Biochemist: The target is a bacterial antitoxin SocA-like Panacea domain-containing protein: MVSVIDVASYILQQRGSMTTMKLQKLCYYSQAWNLAWDEKPLFHEPIQAWANGPVVYALFERHRGKFVVEQDDIAGNPEALDCDARETIDAVLDAYGHLTGQQLSDITHSERPWKVARGEVSEGEYCSEAIDLDIMQDYYGGLDSAAAS

The starting design is a 68-residue minibinder: MPRELLRTEEEIRARFRERLREVLDGDPAEIERLVDEHYRAFRAATGGDWGGIQRSDIDAFIEMALRR

This is the structural model for those sequences.
């Protein structure tokens, strides 16, 4: 289990610069599908249900004040990832990497893990509630099973 | 429905104003100061090259800027 900083650095290494919003969502989906496929977290940092979609606060601290980031801005270590972790992230990049940060955010707003963490918080209202990893595993695991049918 | 892309200073400032009014309690003069402040930060962060900014890019920038 690694840091989200290492995951983000790998994503930037593979895809080049991107908006901070897109980077955050790709890290979210990397965690989501690692939970679905390998039944364990990819990274240890919690994810918060921000108004504009999931955000890993520890990663936000590395890009605070920026709009677009490059690998050097995040300065993680892609070599900390084992081959199973890289396989998961590569699959996420293949499935989601063509979408904009806005498109990814919109998808997360329609999905149970973000919605449950928001609870009664109005759309657009700010909150820092943690997204439950068990709910993520159940939700994305269910999507995976439905696609296999 | 095509998503609205923002390409000019006027359009970007307008979205900053609209969203800041939604998330903050402030009189109009205070909101205008904050629009100027956030717009300048956004311009600095983007280098002024706006090939296509979506409304949610502004919304996310504000959310990140208002975090401690």
């Amino acid at each position: 289990m690694v840091s989200v900083i290492d995951v983000a650095s790998y994503i930037l290494q593979q895809r080049g610069s991107m908006t901070t919003m897109k980077l955050q969502k790709l890290c979210y989906y990397s965690q989501a599908w690692n939970l679905a496929w390998d039944e364990k977290p990819l990274f240890h940092e919690p994810i918060q249900a921000w108004a504009n979609g999931p955000v890993v606060y520890a990663l936000f601290e590395r890009h605070r004040g920026k709009f677009v980031v490059e690998q050097d801005d995040i300065a993680g270590n892609p070599e900390a990832l084992d081959c199973d972790a890289r396989e998961t992230i590569d699959a996420v990049l293949d499935a989601y990497g063509h979408l904009t940060g806005q498109q990814l955010s919109d998808i997360t707003h329609s999905e149970r893990p973000w919605k449950v963490a928001r609870g009664e918080v109005s759309e657009g209202e700010y909150c820092s509630e943690a997204i439950d990893l068990d709910i993520m595993q159940d939700y994305y695991g269910g999507l995976d099973s439905a696609a296999a049918s | 429905m095509p998503r609205e892309l923002l390409r000019t200073e006027e359009e970007i400032r307008a979205r900053f104003r609209e969203r800041l009014r939604e998330v903050l309690d402030g009189d109009p003069a205070e909101i205008e100061r904050l629009v100027d402040e956030h717009y300048r930060a956004f311009r600095a962060a983007t280098g002024g090259d706006w090939g296509g900014i979506q409304r949610s890019d502004i919304d996310a920038f504000i959310e990140m800027a208002l975090r401690r």

How does it sit?

Structural biologist: Its third helix lies across the target, reaching from target Gln102 past Met21 and Asn52 to Trp50 and Phe60. The second helix rests on target Phe67, and the first meets the target loop bearing Gly124 and Tyr126. All these structures and binding outcomes are computed predictions, not measurements. Each design is compared with its parent, the best design so far.

Biochemist: Good or bad for binding: Arg3→Asn + Thr46→Trp?

Structural biologist: Very bad, by prediction, with no reliable bound arrangement. In the parent, Arg3 only grazes target Gln102 and Asp106, while Thr46, on the second helix, rests against target Phe67. Tryptophan may be too bulky there, though the two mutations cannot be separated.

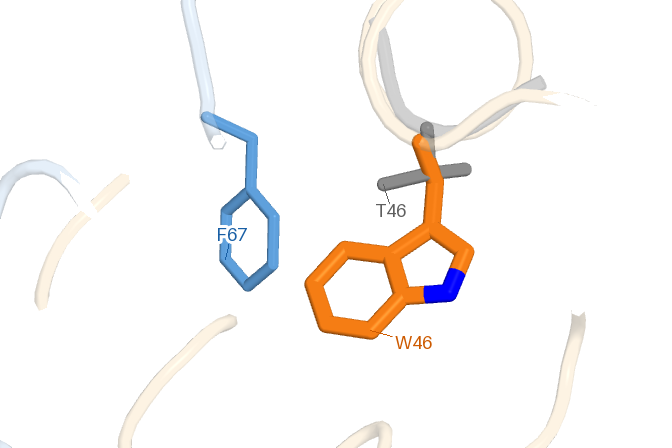
Thr46→Trp laid onto the parent's pose by target Phe67, with the old side chain gray, the new one orange and target residues blue. Dashes in these pictures mark polar contacts in a single prediction; some don't hold up in repeat predictions, and the text doesn't count them.

Biochemist: How does Phe61→His + Ile62→Leu alter the way the binder recognises the target?

Structural biologist: Predicted recognition worsens sharply, and the binder's placement becomes uncertain. The original third-helix residues merely brush target Phe67 and Tyr126, respectively, so their contacts explain little. Perhaps they support the binder's own fold.

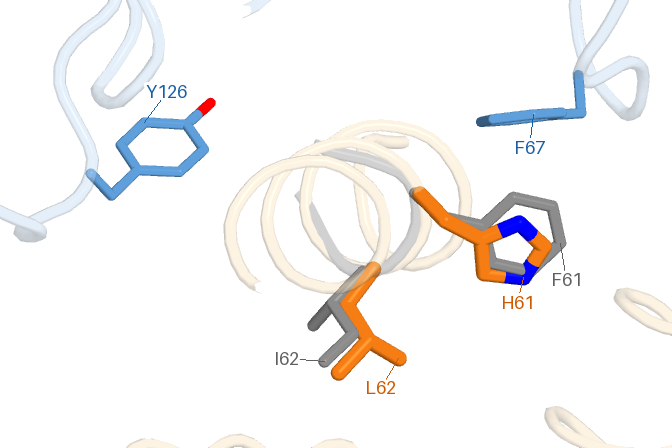
Phe61→His + Ile62→Leu, with target Phe67 and Tyr126.

Biochemist: Is the Met64→Phe + Leu66→Ile design a weaker or stronger partner?

Structural biologist: Much weaker, the prediction suggests, without a dependable pose. The parent's Met64 nestles against target Phe60 and His63, and its Leu66 against target Tyr126. A rigid ring may not fit where flexible methionine does, or isoleucine's branching may suit the helix less.

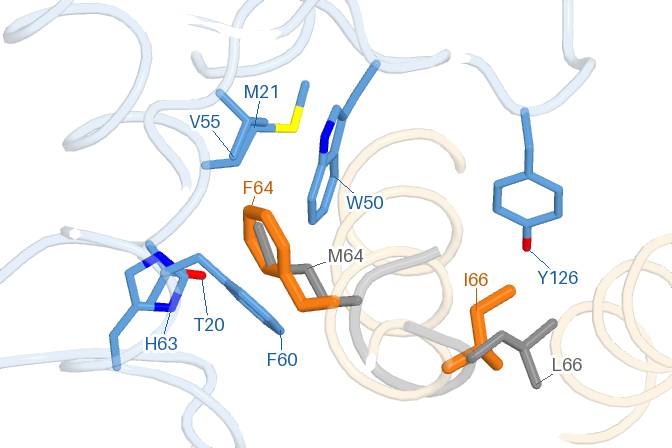
Met64→Phe + Leu66→Ile, with target residues including Phe60, His63 and Tyr126.

Biochemist: True or false: Arg3→Val + Glu63→Ile makes a weaker binder.

Structural biologist: True, it is predicted to be far weaker, and no convincing complex forms. Binder Glu63 lies against target Trp50, Ala51 and Tyr126, hydrogen-bonding to the backbone of Ala51 and Asn52 and to Asn52's side chain. Isoleucine cannot make those bonds, which probably matters more than losing the binder's peripheral Arg3.

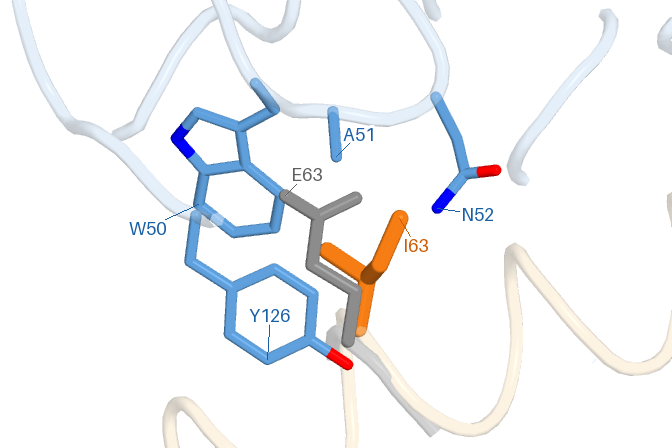
Glu63→Ile laid onto the parent's pose, with target Trp50, Ala51, Asn52 and Tyr126.

Biochemist: Is Ser56→Gly + Ala60→Asn good or bad for binding?

Structural biologist: Good, with a large predicted gain, and this becomes the parent. Binder Gly56 hydrogen-bonds to target Gln102 through its backbone, replacing serine's bond and packing. Binder Asn60 touches target Met21 and Asn52, as alanine did, perhaps filling the space better. Target Tyr126 now packs against binder Arg67 instead of Val23, Glu63 and Leu66. The helix may settle differently, but neither mutation can take sole credit.

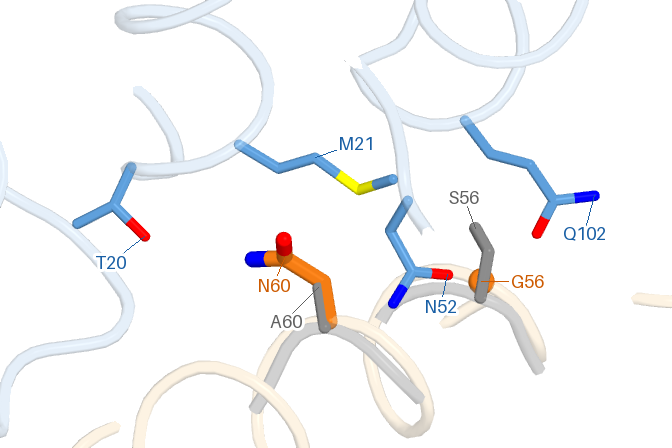
Ser56→Gly + Ala60→Asn, with target Thr20, Met21, Asn52 and Gln102.

Biochemist: What does Phe61→Leu + Arg67→Ser do to recognition?

Structural biologist: It is expected to worsen greatly, leaving no trustworthy pose. Binder Phe61 hardly meets target Phe67, but binder Arg67, just past the third helix, lies against target Trp50, Phe60 and Tyr126 and hydrogen-bonds to that tyrosine. Serine is probably too short to span those rings.

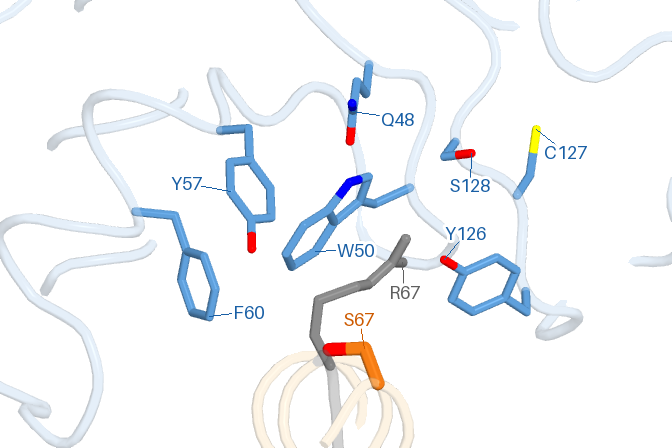
Arg67→Ser laid onto the parent's pose, near target Trp50, Phe60 and Tyr126.

Biochemist: Does Ile53→Lys + Gly56→Leu give a weaker or stronger partner?

Structural biologist: A far weaker one, as modelled, with its position unresolved. The parent's loop residue Ile53 leans on target Phe67, and its Gly56 backbone bonds to target Gln102. Lysine brings charge to a hydrophobic contact, and leucine could crowd that close backbone approach.

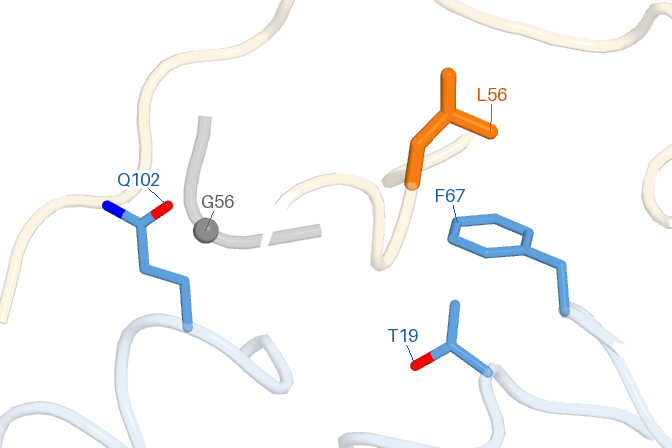
Gly56→Leu laid onto the parent's pose, with target Thr19, Phe67 and Gln102.

Biochemist: True or false: Asp59→Asn + Asn60→Phe weakens binding.

Structural biologist: True, and the predicted loss is large. Binder Phe60 keeps target Met21 and Asn52 and adds Thr20, Trp50, Val55 and His63, while binder Asp57 and Phe61 also gain contacts. But binder position 59 loses its backbone bond to target Asn52, and binder Met64 leaves target Trp50 and His63. The ring may gain its contacts by displacing better ones.

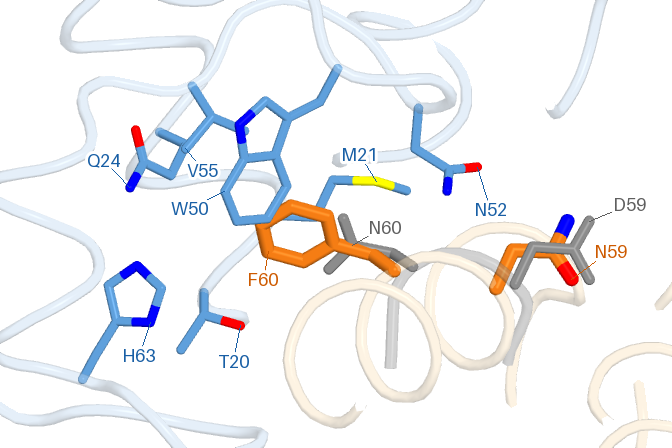
Asp59→Asn + Asn60→Phe, with target residues including Met21, Trp50, Asn52 and His63.

Biochemist: Good or bad: Asp59→Ser + Glu63→Arg?

Structural biologist: Very bad for predicted binding, with no credible complex. Serine could in principle keep binder Asp59's backbone bond to target Asn52. The likelier trouble is arginine, which puts a long, positive hydrogen-bond donor where target Ala51 and Asn52 had an acceptor.

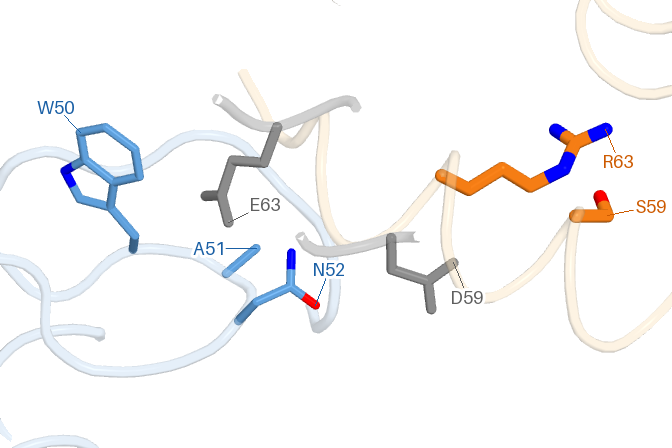
Asp59→Ser + Glu63→Arg laid onto the parent's pose, with target Trp50, Ala51 and Asn52.

Biochemist: How does Thr8→Ser + Gln54→Glu alter recognition?

Structural biologist: Predicted recognition improves, and both mutations pass into the new parent. Binder position 8 has no lasting target contact either way. Glu54, in the loop before the third helix, keeps glutamine's hydrogen bond to target Thr100 and contact with Gln102, but no longer packs against Thr100. A carboxylate may accept that bond more strongly, though the contacts alone do not explain the gain.

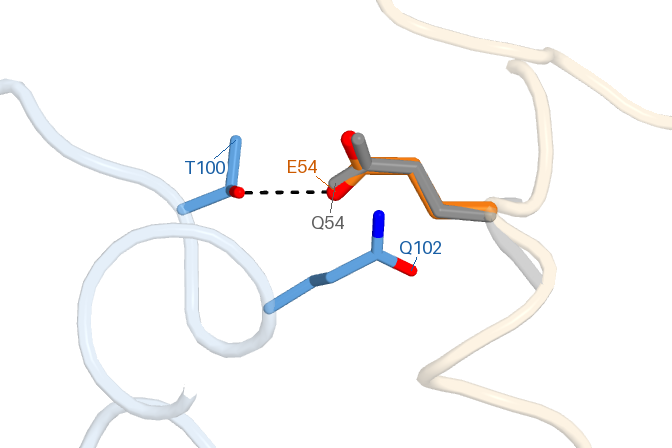
Gln54→Glu, with target Thr100 and Gln102.

Biochemist: Is Glu4→Thr + Arg19→Tyr a weaker or stronger partner?

Structural biologist: Weaker, it appears from the prediction. Binder position 4 makes no steady contact. On the first helix, Tyr19 trades arginine's hydrogen bond to the target Gly124 backbone for one to target Asn52, and binder Arg67 gains one to target Ser128. These may not compensate for releasing Gly124.

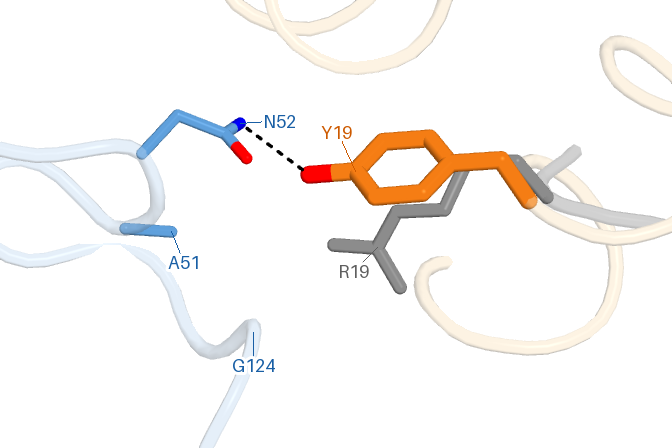
Arg19→Tyr, with target Ala51, Asn52 and Gly124.

Biochemist: True or false: Glu54→Leu + Arg67→His makes a weaker binder.

Structural biologist: True, computed binding weakens. Leucine still touches target Gln102 but loses the Thr100 bond. Histidine keeps the aromatic contacts but loses arginine's bond to the target Cys127 backbone. Binder Gly56's bond to target Gln102 also goes. Those losses seem to outweigh binder Pro2's new contact with target Gln102 and binder Arg3's new salt bridge to target Asp106.

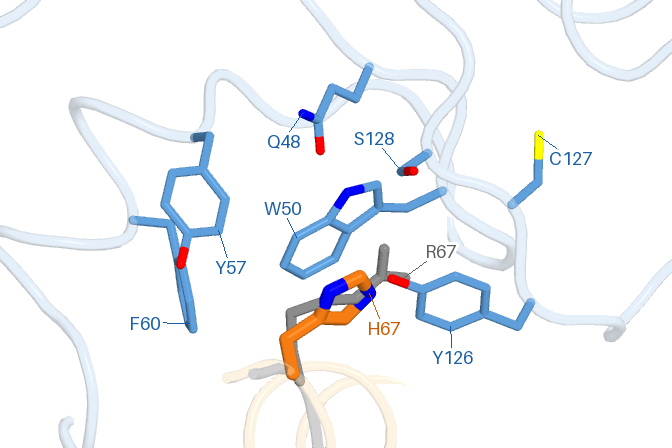
Arg67→His, near target Trp50, Phe60, Tyr126 and Cys127.

Biochemist: Good or bad for binding: Glu9→Pro + Glu10→Ala?

Structural biologist: Neither, by prediction, so the parent stays. These binder positions make no steady target contact before or after. Proline often disrupts helices, but may be tolerated here at the start of the first one.

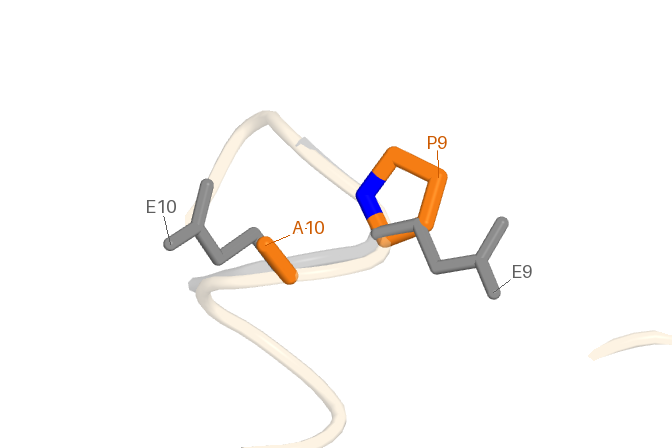
Glu9→Pro + Glu10→Ala, with no target residue close enough to draw.

Biochemist: How does Glu4→Thr + Arg55→Val affect recognition?

Structural biologist: Modelled recognition is essentially unchanged, and neither mutation is kept. Binder position 4 stays uninvolved, while position 55 only skims target Gln102 as either arginine or valine. Its charge apparently contributes little.

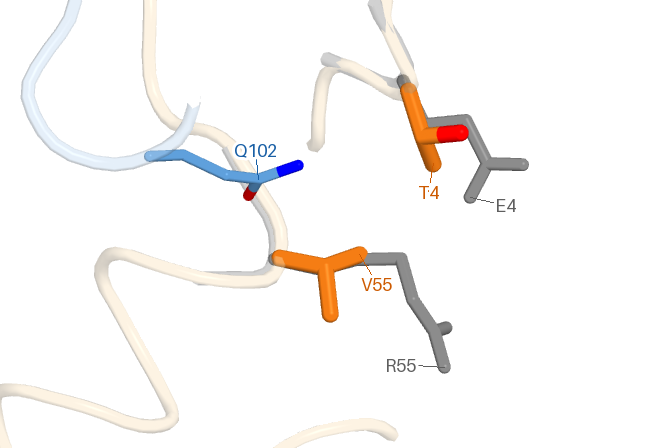
Glu4→Thr + Arg55→Val, with target Gln102.

Biochemist: Weaker or stronger with Arg19→Tyr + Arg67→His?

Structural biologist: Much weaker, the prediction says. The binder loses its bonds to the backbone of target Gly124 and Cys127, and its Asp59 releases target Asn52. New hydrogen bonds join binder Tyr19, Asp57 and Asn60 to target Asn52, Thr19 and Thr20, respectively. Each mutation appeared in a design with a smaller setback, suggesting that losing both holds on the same target loop compounds the cost.

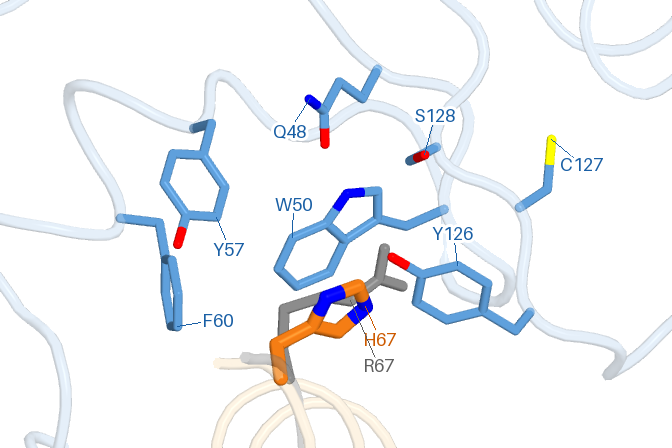
Arg67→His, with target residues including Trp50, Tyr126 and Cys127.

Biochemist: True or false: Asn60→Gln + Glu63→Tyr weakens binding.

Structural biologist: True, severely so in the prediction, which cannot place the binder reliably. Glutamine lengthens the side chain facing target Met21 and Asn52. Tyrosine replaces the carboxylate bonded to target Ala51 and Asn52 with a bulky ring, probably the greater problem.

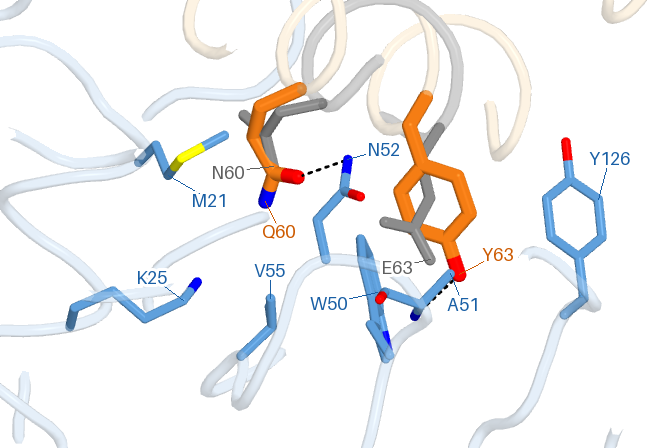
Asn60→Gln + Glu63→Tyr, near target Met21, Trp50, Ala51 and Asn52.

Biochemist: Is Arg19→Lys + Glu63→Asp good or bad for binding?

Structural biologist: Very bad, as computed, with no settled pose. Both charges are preserved, so geometry seems to matter. Aspartate may fall short of target Ala51 and Asn52, and lysine lacks the forked arginine head that reaches target Gly124.

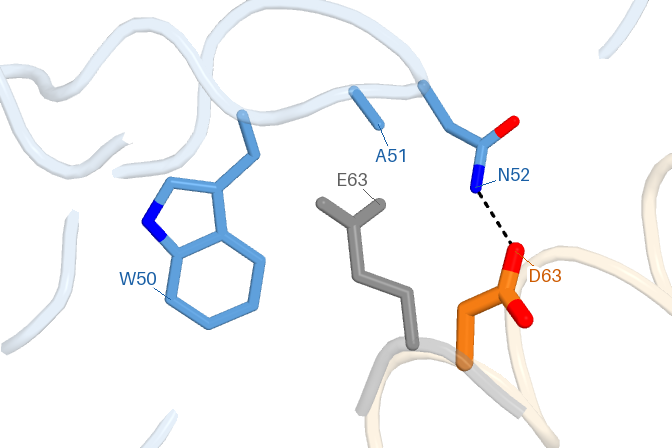
Glu63→Asp, with target Trp50, Ala51 and Asn52.

Biochemist: How does Asp57→Ile + Glu63→Asp change recognition?

Structural biologist: Predicted recognition deteriorates greatly, again without a reliable complex. Binder Asp57 rests against target Phe67, and isoleucine could disturb that fit. Still, the shortened side chain facing target Ala51 and Asn52 is shared with the previous design, making it the stronger suspect.

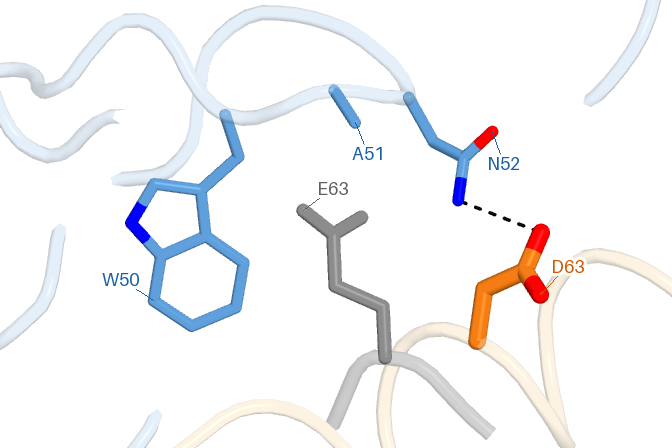
Glu63→Asp beside target Trp50, Ala51 and Asn52.

Biochemist: Is the Asn60→Ser + Arg67→His design a weaker or stronger partner?

Structural biologist: Weaker, according to the prediction. Serine still touches target Met21 and Asn52. Histidine keeps target Trp50 and Phe60 and picks up Tyr57, but loses Tyr126 and the Cys127 backbone bond. A looser hold on that loop is a plausible cause, though the smaller serine may contribute.

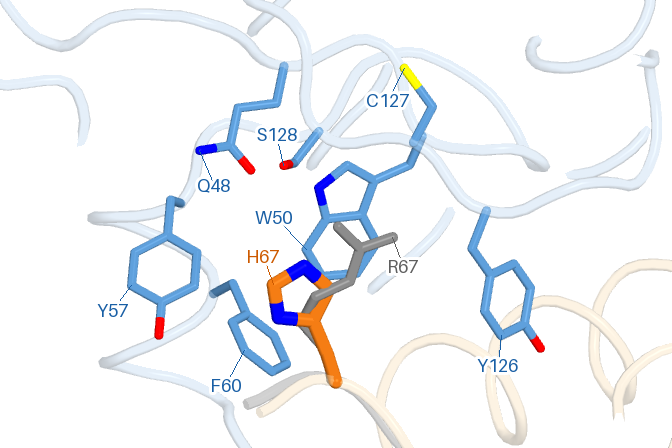
Arg67→His, near target Trp50, Tyr57, Phe60 and Tyr126.

Biochemist: Which design is best overall?

Structural biologist: The one carrying Thr8→Ser + Gln54→Glu + Ser56→Gly + Ala60→Asn. It is predicted to bind far better than the start, with a confidently modelled interface. Its sequence is: MPRELLRSEEEIRARFRERLREVLDGDPAEIERLVDEHYRAFRAATGGDWGGIERGDIDNFIEMALRR

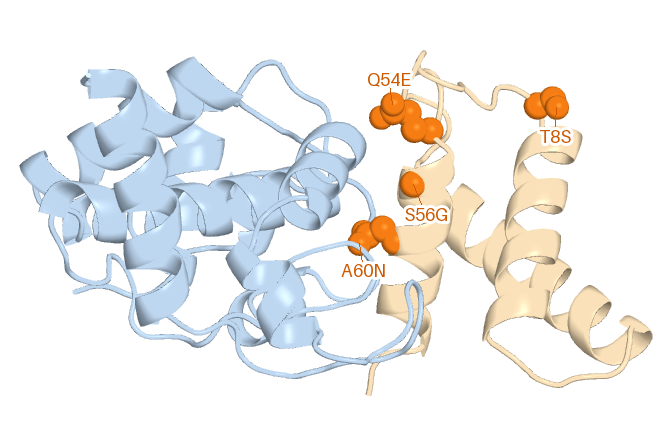
The whole final complex, with the target pale blue, the binder pale orange and side chains that differ from the start as orange spheres.

Biochemist: What does this target want from a binder?

Structural biologist: The mutations came in pairs, so individual preferences are inferences. The predictions favor glutamate at binder position 63, with the reach to hydrogen-bond to target Ala51 and Asn52. They favor arginines at binder positions 19 and 67 to hold the backbone of target Gly124 and Cys127, the latter arginine also covering target Trp50, Phe60 and Tyr126.

They also favor binder Gly56 paired with Asn60, facing target Gln102 and Met21 respectively, and an acceptor such as binder Glu54 for target Thr100. Flexible binder Met64 fits among target Trp50, Phe60 and His63, while binder Phe42, Thr46, Ile53, Asp57 and Phe61 surround target Phe67.

Binder positions 4, 9, 10 and 55 appear tolerant. The predictions discourage replacing Glu63, even with aspartate, giving up either anchoring arginine, adding charge at 53, or putting bulky side chains at 46, 56 or 60, even where that creates more contacts.